# Substitutions in an antibody Fv against a CoA-binding protein

The target is a CoA-binding protein from Bacteria candidate phyla.

Target sequence: MKIALFGASPRPDSLALKIQNHTISWNQTFLPINPKYEEIDGIKTYPDLTSLPEMPDLVVFMTNPQISLTLLDQVATKKVKKVWFQPGSFDDSVISKAETLGLKINTTHCILVAPQNLVEEFVNKD

Starting Fv, numbered sequentially along each chain: VH: EVQLVESGGGLVQPGRSLRLSCTTSGFKFRFRAISWFRQAPGKGLEWVGFIGYYSLDGTAEYAAFVKGRFTISRDDSRSIAYLQMTSLKPEDTAVYYCSRYSNGFYKPSYWGQGTLVTVSS VL: DILMTQTPLSLSVTPGQPASISCKSSQSRPEDYLHFFLYWYLQKPGQSPQLLIYEASKRFSGVPERFSGSGSGTDFTLKIRRVEAEDVGVYYCMQAVYPRPTFGQGTKVEIK

The two are predicted to dock like this:
């Protein structure tokens, strides 16, 4: 599966880099998105969702709720259906917008601690 | 004001069934996961399970000791969560609490007062 | 499941004195991010649990500054700088690293 991350970061103490390494350990494609960086820990990084070379199966958010709310427009434009919100990346407005856009969302599990098969089931379930 | 009120506890014989309710108010219930916890008399807290909201299609997750005996469900139109317990055992005797997660992760921030379930012959 | 071990299980404190409670996890993995899912609760006599600390060290809304949490890896500590009579009850640590949340055994804090 192909996983994109809004809010990717090269900082060694950040959860974003831990998520990058975690998904790579699953033998999954990781697509980091942050306009501040061209590369994070040897992985090519992209400025936005539109510039990705392939369609992600899952978009993960690590941005604050105000930014997440705005970035959902890119998710809708790319027609990605599955969104995974990390702690602190959403509020009721973000959830309401995701619902209006017809998205399937997670707001209950952190991807670092969710079992791989639960994430795969979320992505593959209609 | 966020409120959760558990009900449906009581005395029940081993092998019987009981349904607990968690009636909620003061928040958008359909945007929140609900957990059930329990505490045997004089013992510590124990997680029973939880139910997510619409994005996980109401999928519930359970502690290992449940082993298919309990079912968690929700009625978003009434803002009520349920714990259906079957094949009850004396070791299920406990105060049962429901709790709402703040911001959606295993961060149960608001708890009900609890309802006592006694499983005894 | 991750076993959480609290010490001590009981603590008798003179009012105004500090208290310290330890919580250790049975697993070193994921030791580099367990603290993001480490919580402390207080259950006062006759009451339901209330959240004190989340992410190992962050105070929940309305929690007095005398409460502080710390720790990383597998070792976590809750401290009460100056214990007050209203702090009596049972303290629990909880980890919420999937698949299943687990609690420590509890630490009963009493005033002597």
């Amino acid at each position: 599966m192909k996983i994109a991350l809004f809010g990717a970061s090269p900082r060694p103490d950040s959860l974003a880099l831990k998520i990058q390494n975690h998904t790579i350990s699953w033998n999954q494609t990781f697509l980091p998105i942050n306009p501040k960086y061209e590369e994070i820990d040897g992985i090519k990084t992209y400025p936005d969702l539109t510039s990705l070379p392939e369609m992600p199966d899952l978009v993960v958010f690590m941005t604050n709720p105000q930014i997440s709310l705005t970035l959902l427009d890119q998710v809708a434009t790319k027609k990605v259906k599955k969104v995974w919100f990390q702690p602190g990346s959403f509020d009721d407005s973000v959830i309401s917008k995701a619902e209006t856009l017809g998205l399937k969302i997670n707001t209950t599990h952190c991807i670092l601690v969710a079992p791989q098969n639960l994430v795969e089931e979320f992505v593959n379930k209609d | 004001e966020v409120q959760l009120v558990e009900s449906g506890g009581g005395l029940v014989q081993p092998g019987r069934s009981l349904r607990l309710s968690c009636t909620t108010s003061g928040f958008k219930f359909r945007f929140r996961a609900i957990s059930w916890f329990r505490q045997a008399p004089g013992k510590g807290l124990e997680w029973v399970g939880f139910i997510g909201y619409y994005s996980l299609d109401g999928t519930a997750e359970y502690a290992a000791f449940v082993k298919g005996r309990f079912t968690i469900s929700r009625d978003d139109s009434r803002s009520i969560a349920y714990l259906q317990m079957t094949s009850l055992k004396p070791e299920d005797t406990a105060v049962y609490y429901c709790s709402r997660y703040s911001n959606g992760f295993y961060k149960p921030s608001y708890w009900g007062q609890g309802t006592l379930v006694t499983v005894s012959s | 499941d991750i076993l959480m071990t609290q010490t001590p299980l009981s603590l008798s404190v003179t009012p105004g004195q500090p208290a310290s409670i330890s919580c250790k996890s049975s697993q070193s993995r994921p030791e580099d991010y367990l603290h993001f899912f480490l919580y402390w609760y207080l259950q006062k006599p006759g009451q339901s649990p209330q959240l004190l600390i989340y992410e190992a060290s962050k105070r929940f809304s309305g929690v007095p500054e005398r409460f502080s949490g710390s720790g990383s890896g597998t070792d976590f500590t809750l401290k009460i700088r100056r214990v007050e009579a209203e702090d009596v009850g049972v303290y629990y640590c909880m980890q919420a690293v999937y698949p299943r949340p687990t609690f420590g055994q509890g630490t009963k804090v009493e005033i002597k």

Nothing here has been measured; all structures and effects on binding are model predictions.

## Heavy F105Y

Heavy F105, in CDR-H3, lies against target loop residues P87, F90 and T107 through C110. With tyrosine here, predicted binding moves neither up nor down. The new ring keeps only target T108, H109 and C110, and light D32 leaves target K18. The hydroxyl finds no partner, and the starting design remains the incumbent.

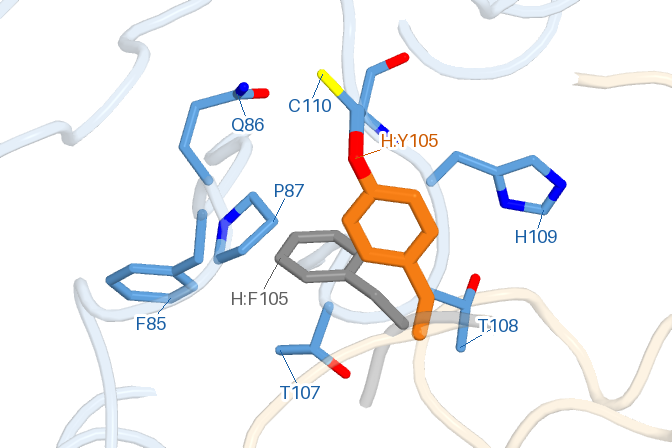
Heavy F105Y with target P87 and T107 through C110; in all close-ups the old side chain is gray, the new one orange and the target blue. Throughout, dashed lines are the polar contacts of just the one model drawn; the discussion ignores those that don't recur across predictions.

## Heavy R32Y

Heavy R32, in CDR-H1, forms a salt bridge with D92 on a target helix. With R32Y, predicted binding is level with the incumbent. Tyrosine touches and hydrogen-bonds to target D92, plausibly compensating for the lost charge pair. Heavy G104 and Y106 gain hydrogen bonds to the target backbone at G88 and F85, while heavy F105 loses target T108 and H109.

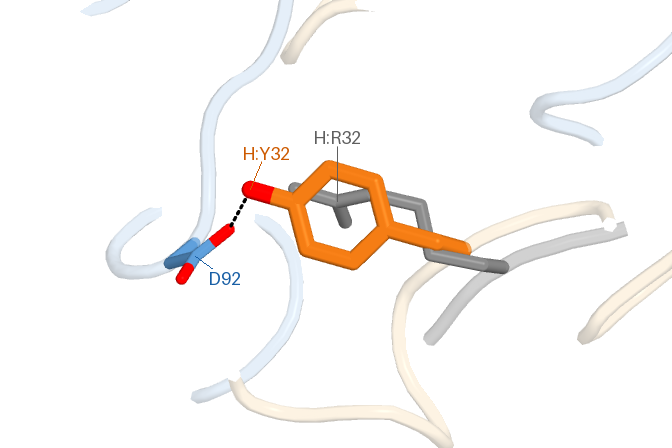
Heavy R32Y with target D92.

## Heavy Y54N, S55R and D57H with light F36Y

In CDR-H2, heavy Y54 touches target I95 and I105, heavy S55 hydrogen-bonds to the I105 backbone, and heavy D57 pairs with target K104 and K125. Light F36 meets target L15. Applied to the incumbent, the set is predicted to be neutral. The new heavy residues all disengage, while light Y36 keeps its partner. The pose shifts, bringing heavy N103 and G104 to target D91 and G88, which may offset the losses.

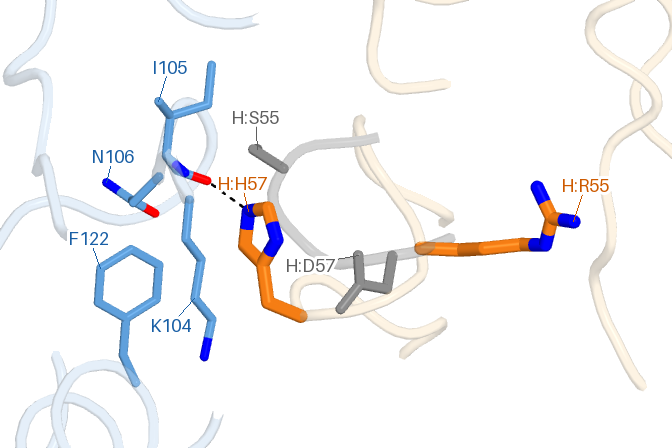
Heavy S55R and D57H near target K104, I105 and N106, with the old binder laid onto the new pose.

## Heavy R32Y, S55V and N103W with light Y98M

Heavy R32 and S55 make the bonds just described, and heavy N103 grazes target G88 and F90. Light Y98, in CDR-L3, spans target H109, V113, A114, P115 and L118. The combination is computed to be unfavorable. Heavy Y32 engages target F90, D92 and I95, and heavy W103 reaches target T108 and H109. However, heavy V55 loses the backbone bond and light M98 retains only target V113. These losses may matter, but neither is isolated here.

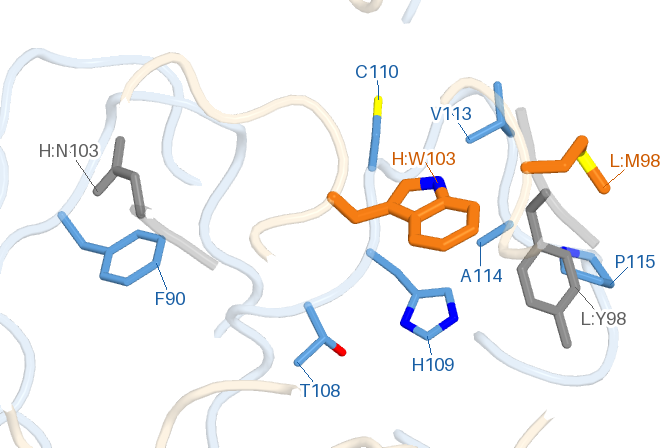
Light Y98M and heavy N103W with target F90, T108, H109 and V113.

## Heavy F31Y, Y53L, S55L and F105S

Heavy F31 rests on target helix residues D92, I95 and S96, and heavy Y53 skims target I95, I105, T107 and T108. Heavy S55 bonds to the target strand, and heavy F105 covers the loops. Predicted binding rises, and this design becomes the incumbent.

Heavy Y31 keeps the ring contacts and adds a hydrogen bond to target E99, while the other new side chains touch only lightly. In a shifted pose, heavy N103 meets target D91, heavy G104 bonds to target G88, and heavy Y106 lies on the surface that heavy F105 occupied. The added hydroxyl and the reseated CDR-H3 are both plausible causes, but no single substitution can be credited.

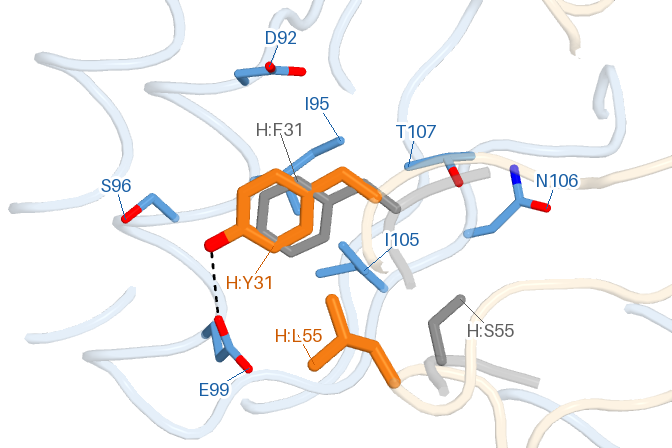
Heavy F31Y and S55L with target D92, I95, S96, E99 and I105.

## Heavy S105A and Y106W with light D32E and F36H

Heavy S105 brushes target F90 and T107. Heavy Y106 contacts target Q86, P87, F90 and T107 through C110, and hydrogen-bonds to the backbone at F85 and H109. Light D32 has no stable partner, and light F36 touches target L15. With these substitutions, predicted binding falls below the incumbent.

Heavy W106 holds only target T108 and H109, bonding to the T108 backbone, and heavy A105 is unengaged. Light H36 keeps its contact, and light E32 gains a salt bridge with target K18. The bulkier indole may fit the tyrosine's site poorly.

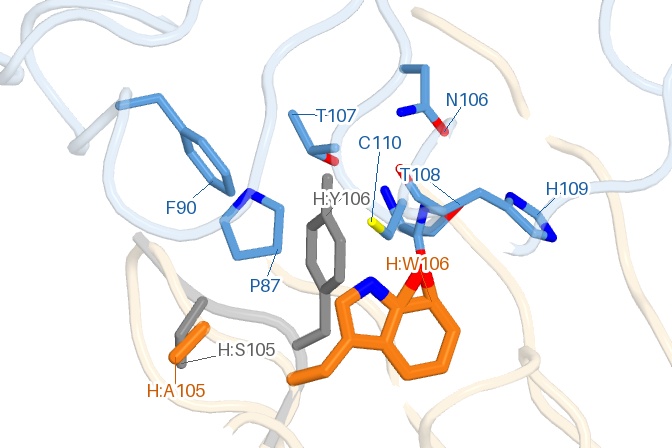
Heavy Y106W and S105A with target P87, F90 and T107 through C110.

## Heavy R30I

Heavy R30, in CDR-H1, forms a salt bridge with target E99. Applied to the incumbent, R30I is predicted to weaken binding. Isoleucine only grazes the glutamate and cannot complement its charge, so the lost ion pair is the likely cost.

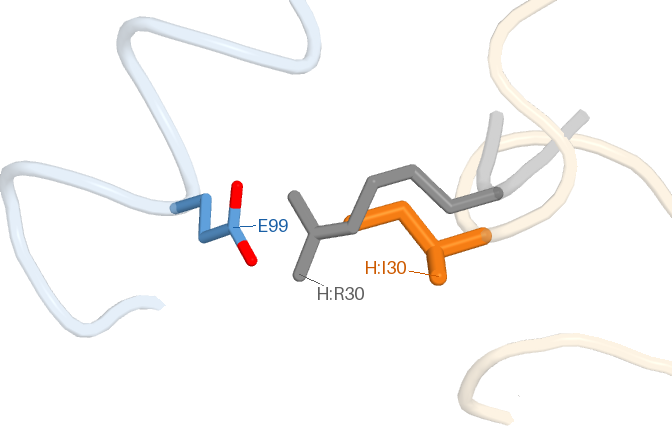
Heavy R30I with target E99.

## Heavy Y106R

Heavy Y106 sits between the target loops carrying P87 and H109 and bonds to the target backbone. Arginine here is computed to be unfavorable. It makes no lasting contact, suggesting that a flexible, charged chain cannot replace the flat ring.

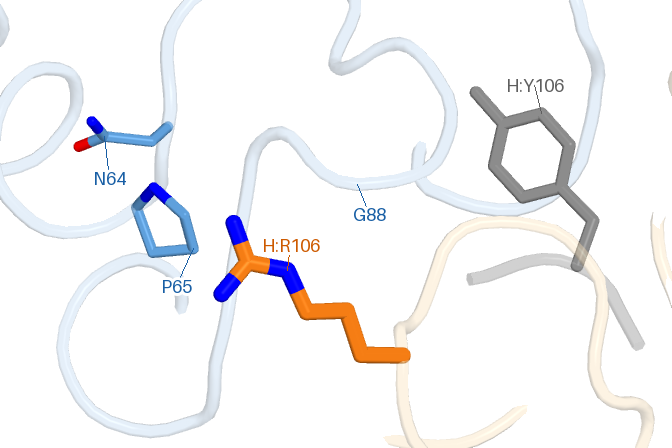
Heavy Y106R with target N64, P65 and G88, with the old binder laid onto the new pose.

## Heavy Y31M and Y106F with light P30I and V97Q

Heavy Y31 and Y106 each combine ring contacts with hydrogen bonding. Light V97 touches target V113, which light P30 only skims. The predicted direction for binding is downward. Heavy M31 and F106 preserve most of the packing but lose the hydrogen bonds. Light I30 and Q97 both contact target V113, while light F37 loses it. The missing tyrosine hydroxyls are a reasonable explanation, although the light-chain changes may contribute.

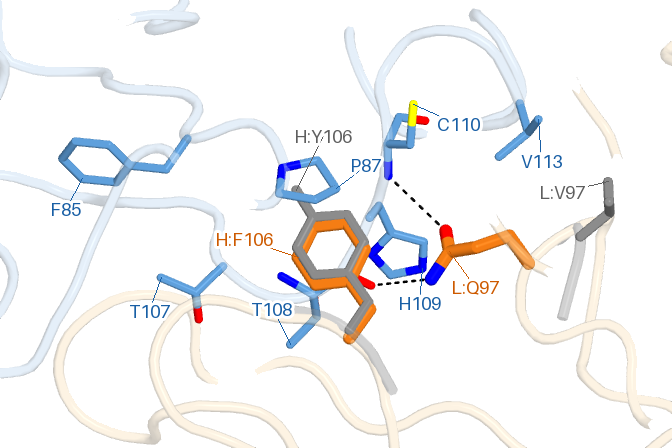
Heavy Y106F and light V97Q with target F85, P87, H109 and V113.

## Heavy D57T

In the incumbent, heavy D57 no longer has a stable target partner. With D57T, predicted binding is flat. Threonine merely brushes target K125, so little appears to be lost or gained, and the aspartate stays.

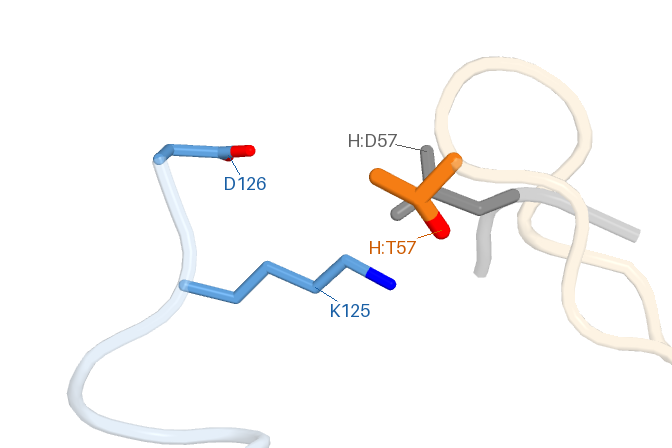
Heavy D57T with target K125 and D126.

## Light Y98V

Light Y98 lies across target H109, V113, P115 and L118. Applied to the incumbent, Y98V is predicted to be neutral. Valine gives up these contacts, and light F37 loses target V113. The contacts do not explain this tolerance, which cautions against blaming light Y98M for the earlier decline.

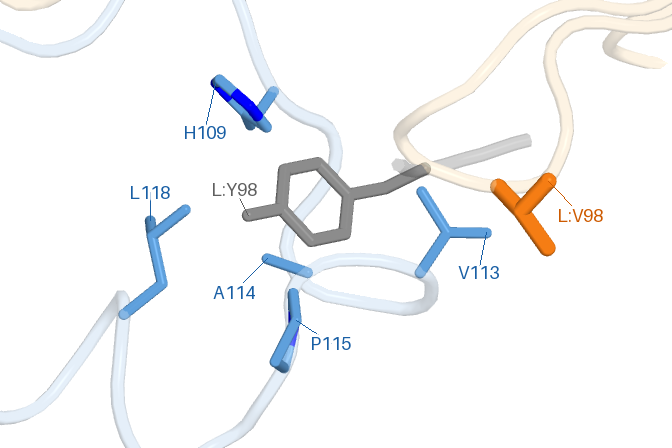
Light Y98V with target H109, V113, P115 and L118.

## Heavy L56Q

Heavy L56, in CDR-H2, touches I105 on a target strand. Glutamine here is computed to be favorable, and the design becomes the incumbent. Heavy Q56 lies against target N106 and hydrogen-bonds to it and to T108. Heavy L55 gains a backbone-to-backbone bond with target I105, and heavy D57 regains its salt bridge with target K104. The amide, both donor and acceptor, probably suits these polar neighbors and helps settle the loop against the strand.

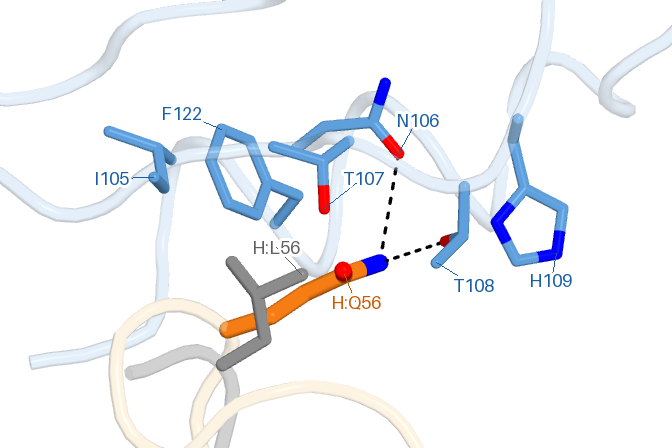
Heavy L56Q with target I105, N106 and T108.

## Heavy A33W, G104K and P108Y with light Y33I

Heavy A33 grazes target T108, heavy G104 bonds backbone to backbone with target G88, and heavy P108 has no stable partner. Light Y33 touches target K18 and L112. Predicted binding moves downward.

Heavy W33 reaches target T107 and T108, light I33 keeps its partners, and heavy K104 and Y108 are unengaged. The bond to target G88 disappears, as do those to target F85, D92 and N106, although heavy Q56 gains one to target T107. Replacing glycine may distort CDR-H3, or the added bulk may displace it.

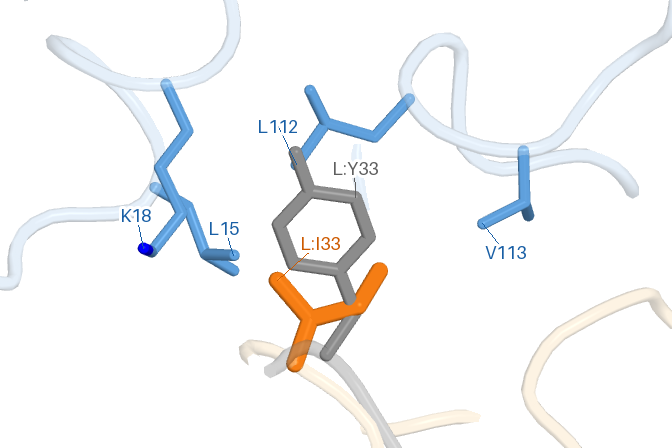
Light Y33I with target L15, K18, L112 and V113.

## Light P30Y

Light P30, in CDR-L1, makes no persistent contact in the incumbent. With P30Y, predicted binding holds level. The ring reaches target V113 while light Y33 loses target K18, perhaps an even trade.

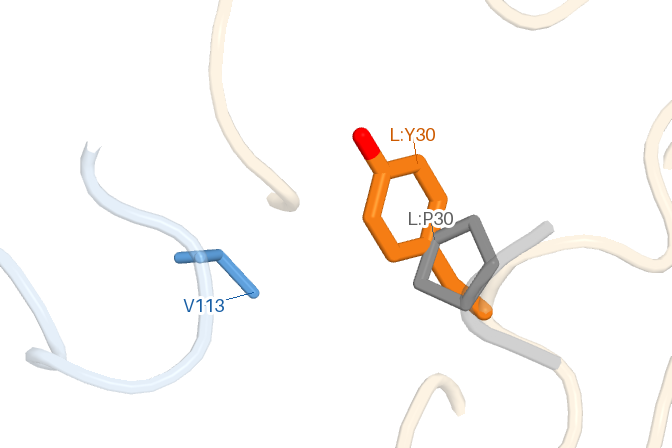
Light P30Y with target V113.

## Heavy Y101R

Heavy Y101, in CDR-H3, has no regular hold on the target. Applied to the incumbent, Y101R is predicted to be neutral. Arginine hydrogen-bonds to the target T108 backbone, while heavy Y106 loses target Q86. The new bond may only repay that loss and the cost of desolvating a charge.

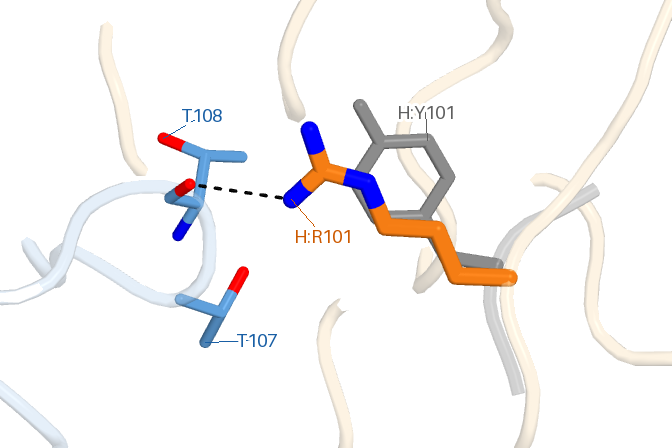
Heavy Y101R with target T107 and T108.

## Heavy S105F

Heavy S105 makes only glancing contact with target F90 and T107. Restoring phenylalanine has no clear computed effect. The ring settles on target P87 and G88 without recovering its original footprint. Removing it therefore seems insufficient to explain the earlier gain.

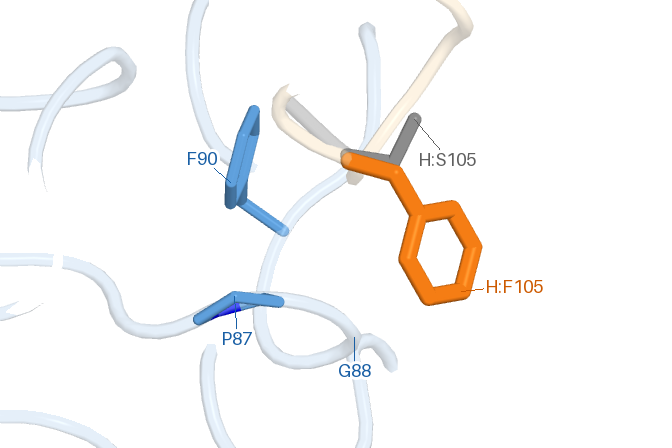
Heavy S105F with target P87, G88 and F90.

## The final design

The best design carries heavy F31Y, Y53L, S55L, L56Q and F105S, with the light chain unchanged. Its predicted binding is far better than that of the starting Fv, and its interface is modelled with confidence.

Final Fv: VH: EVQLVESGGGLVQPGRSLRLSCTTSGFKFRYRAISWFRQAPGKGLEWVGFIGLYLQDGTAEYAAFVKGRFTISRDDSRSIAYLQMTSLKPEDTAVYYCSRYSNGSYKPSYWGQGTLVTVSS VL: DILMTQTPLSLSVTPGQPASISCKSSQSRPEDYLHFFLYWYLQKPGQSPQLLIYEASKRFSGVPERFSGSGSGTDFTLKIRRVEAEDVGVYYCMQAVYPRPTFGQGTKVEIK

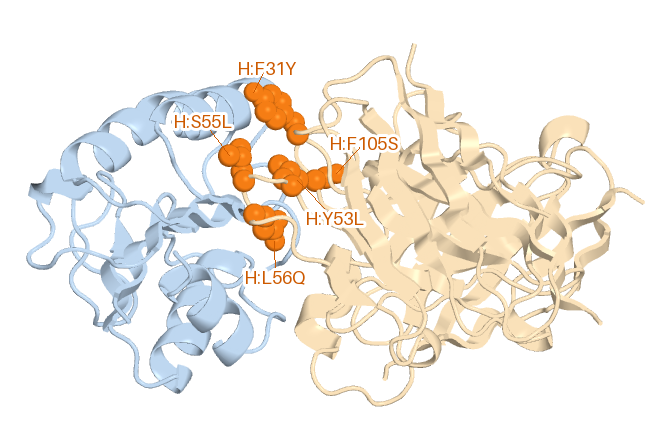
The final complex, with the target pale blue, the binder pale orange and side chains that differ from the start as orange spheres.

## What the target wants

Along the target helix from D92 to E99, the predictions favor a positive charge at heavy 30 to pair with E99. Tyrosine at heavy 31 supplies both packing and a hydrogen bond, though its contribution is never isolated. Heavy 32 can meet target D92 with arginine or tyrosine.

Beside the target strand, they favor glutamine over leucine at heavy 56, bonding to target N106 and T108. Between the target loops, they favor tyrosine at heavy 106, where a ring can pack while the residue bonds to exposed backbone. Glycine at heavy 104 is prudent to keep.

The light chain covers target L15, K18, L112 and V113 with largely aromatic side chains, but the single substitutions at light 30 and 98 make little predicted difference, as do those at heavy 101 and 105. The predictions disfavor isoleucine at heavy 30, arginine at heavy 106, and combinations that add bulk while sacrificing backbone hydrogen bonds.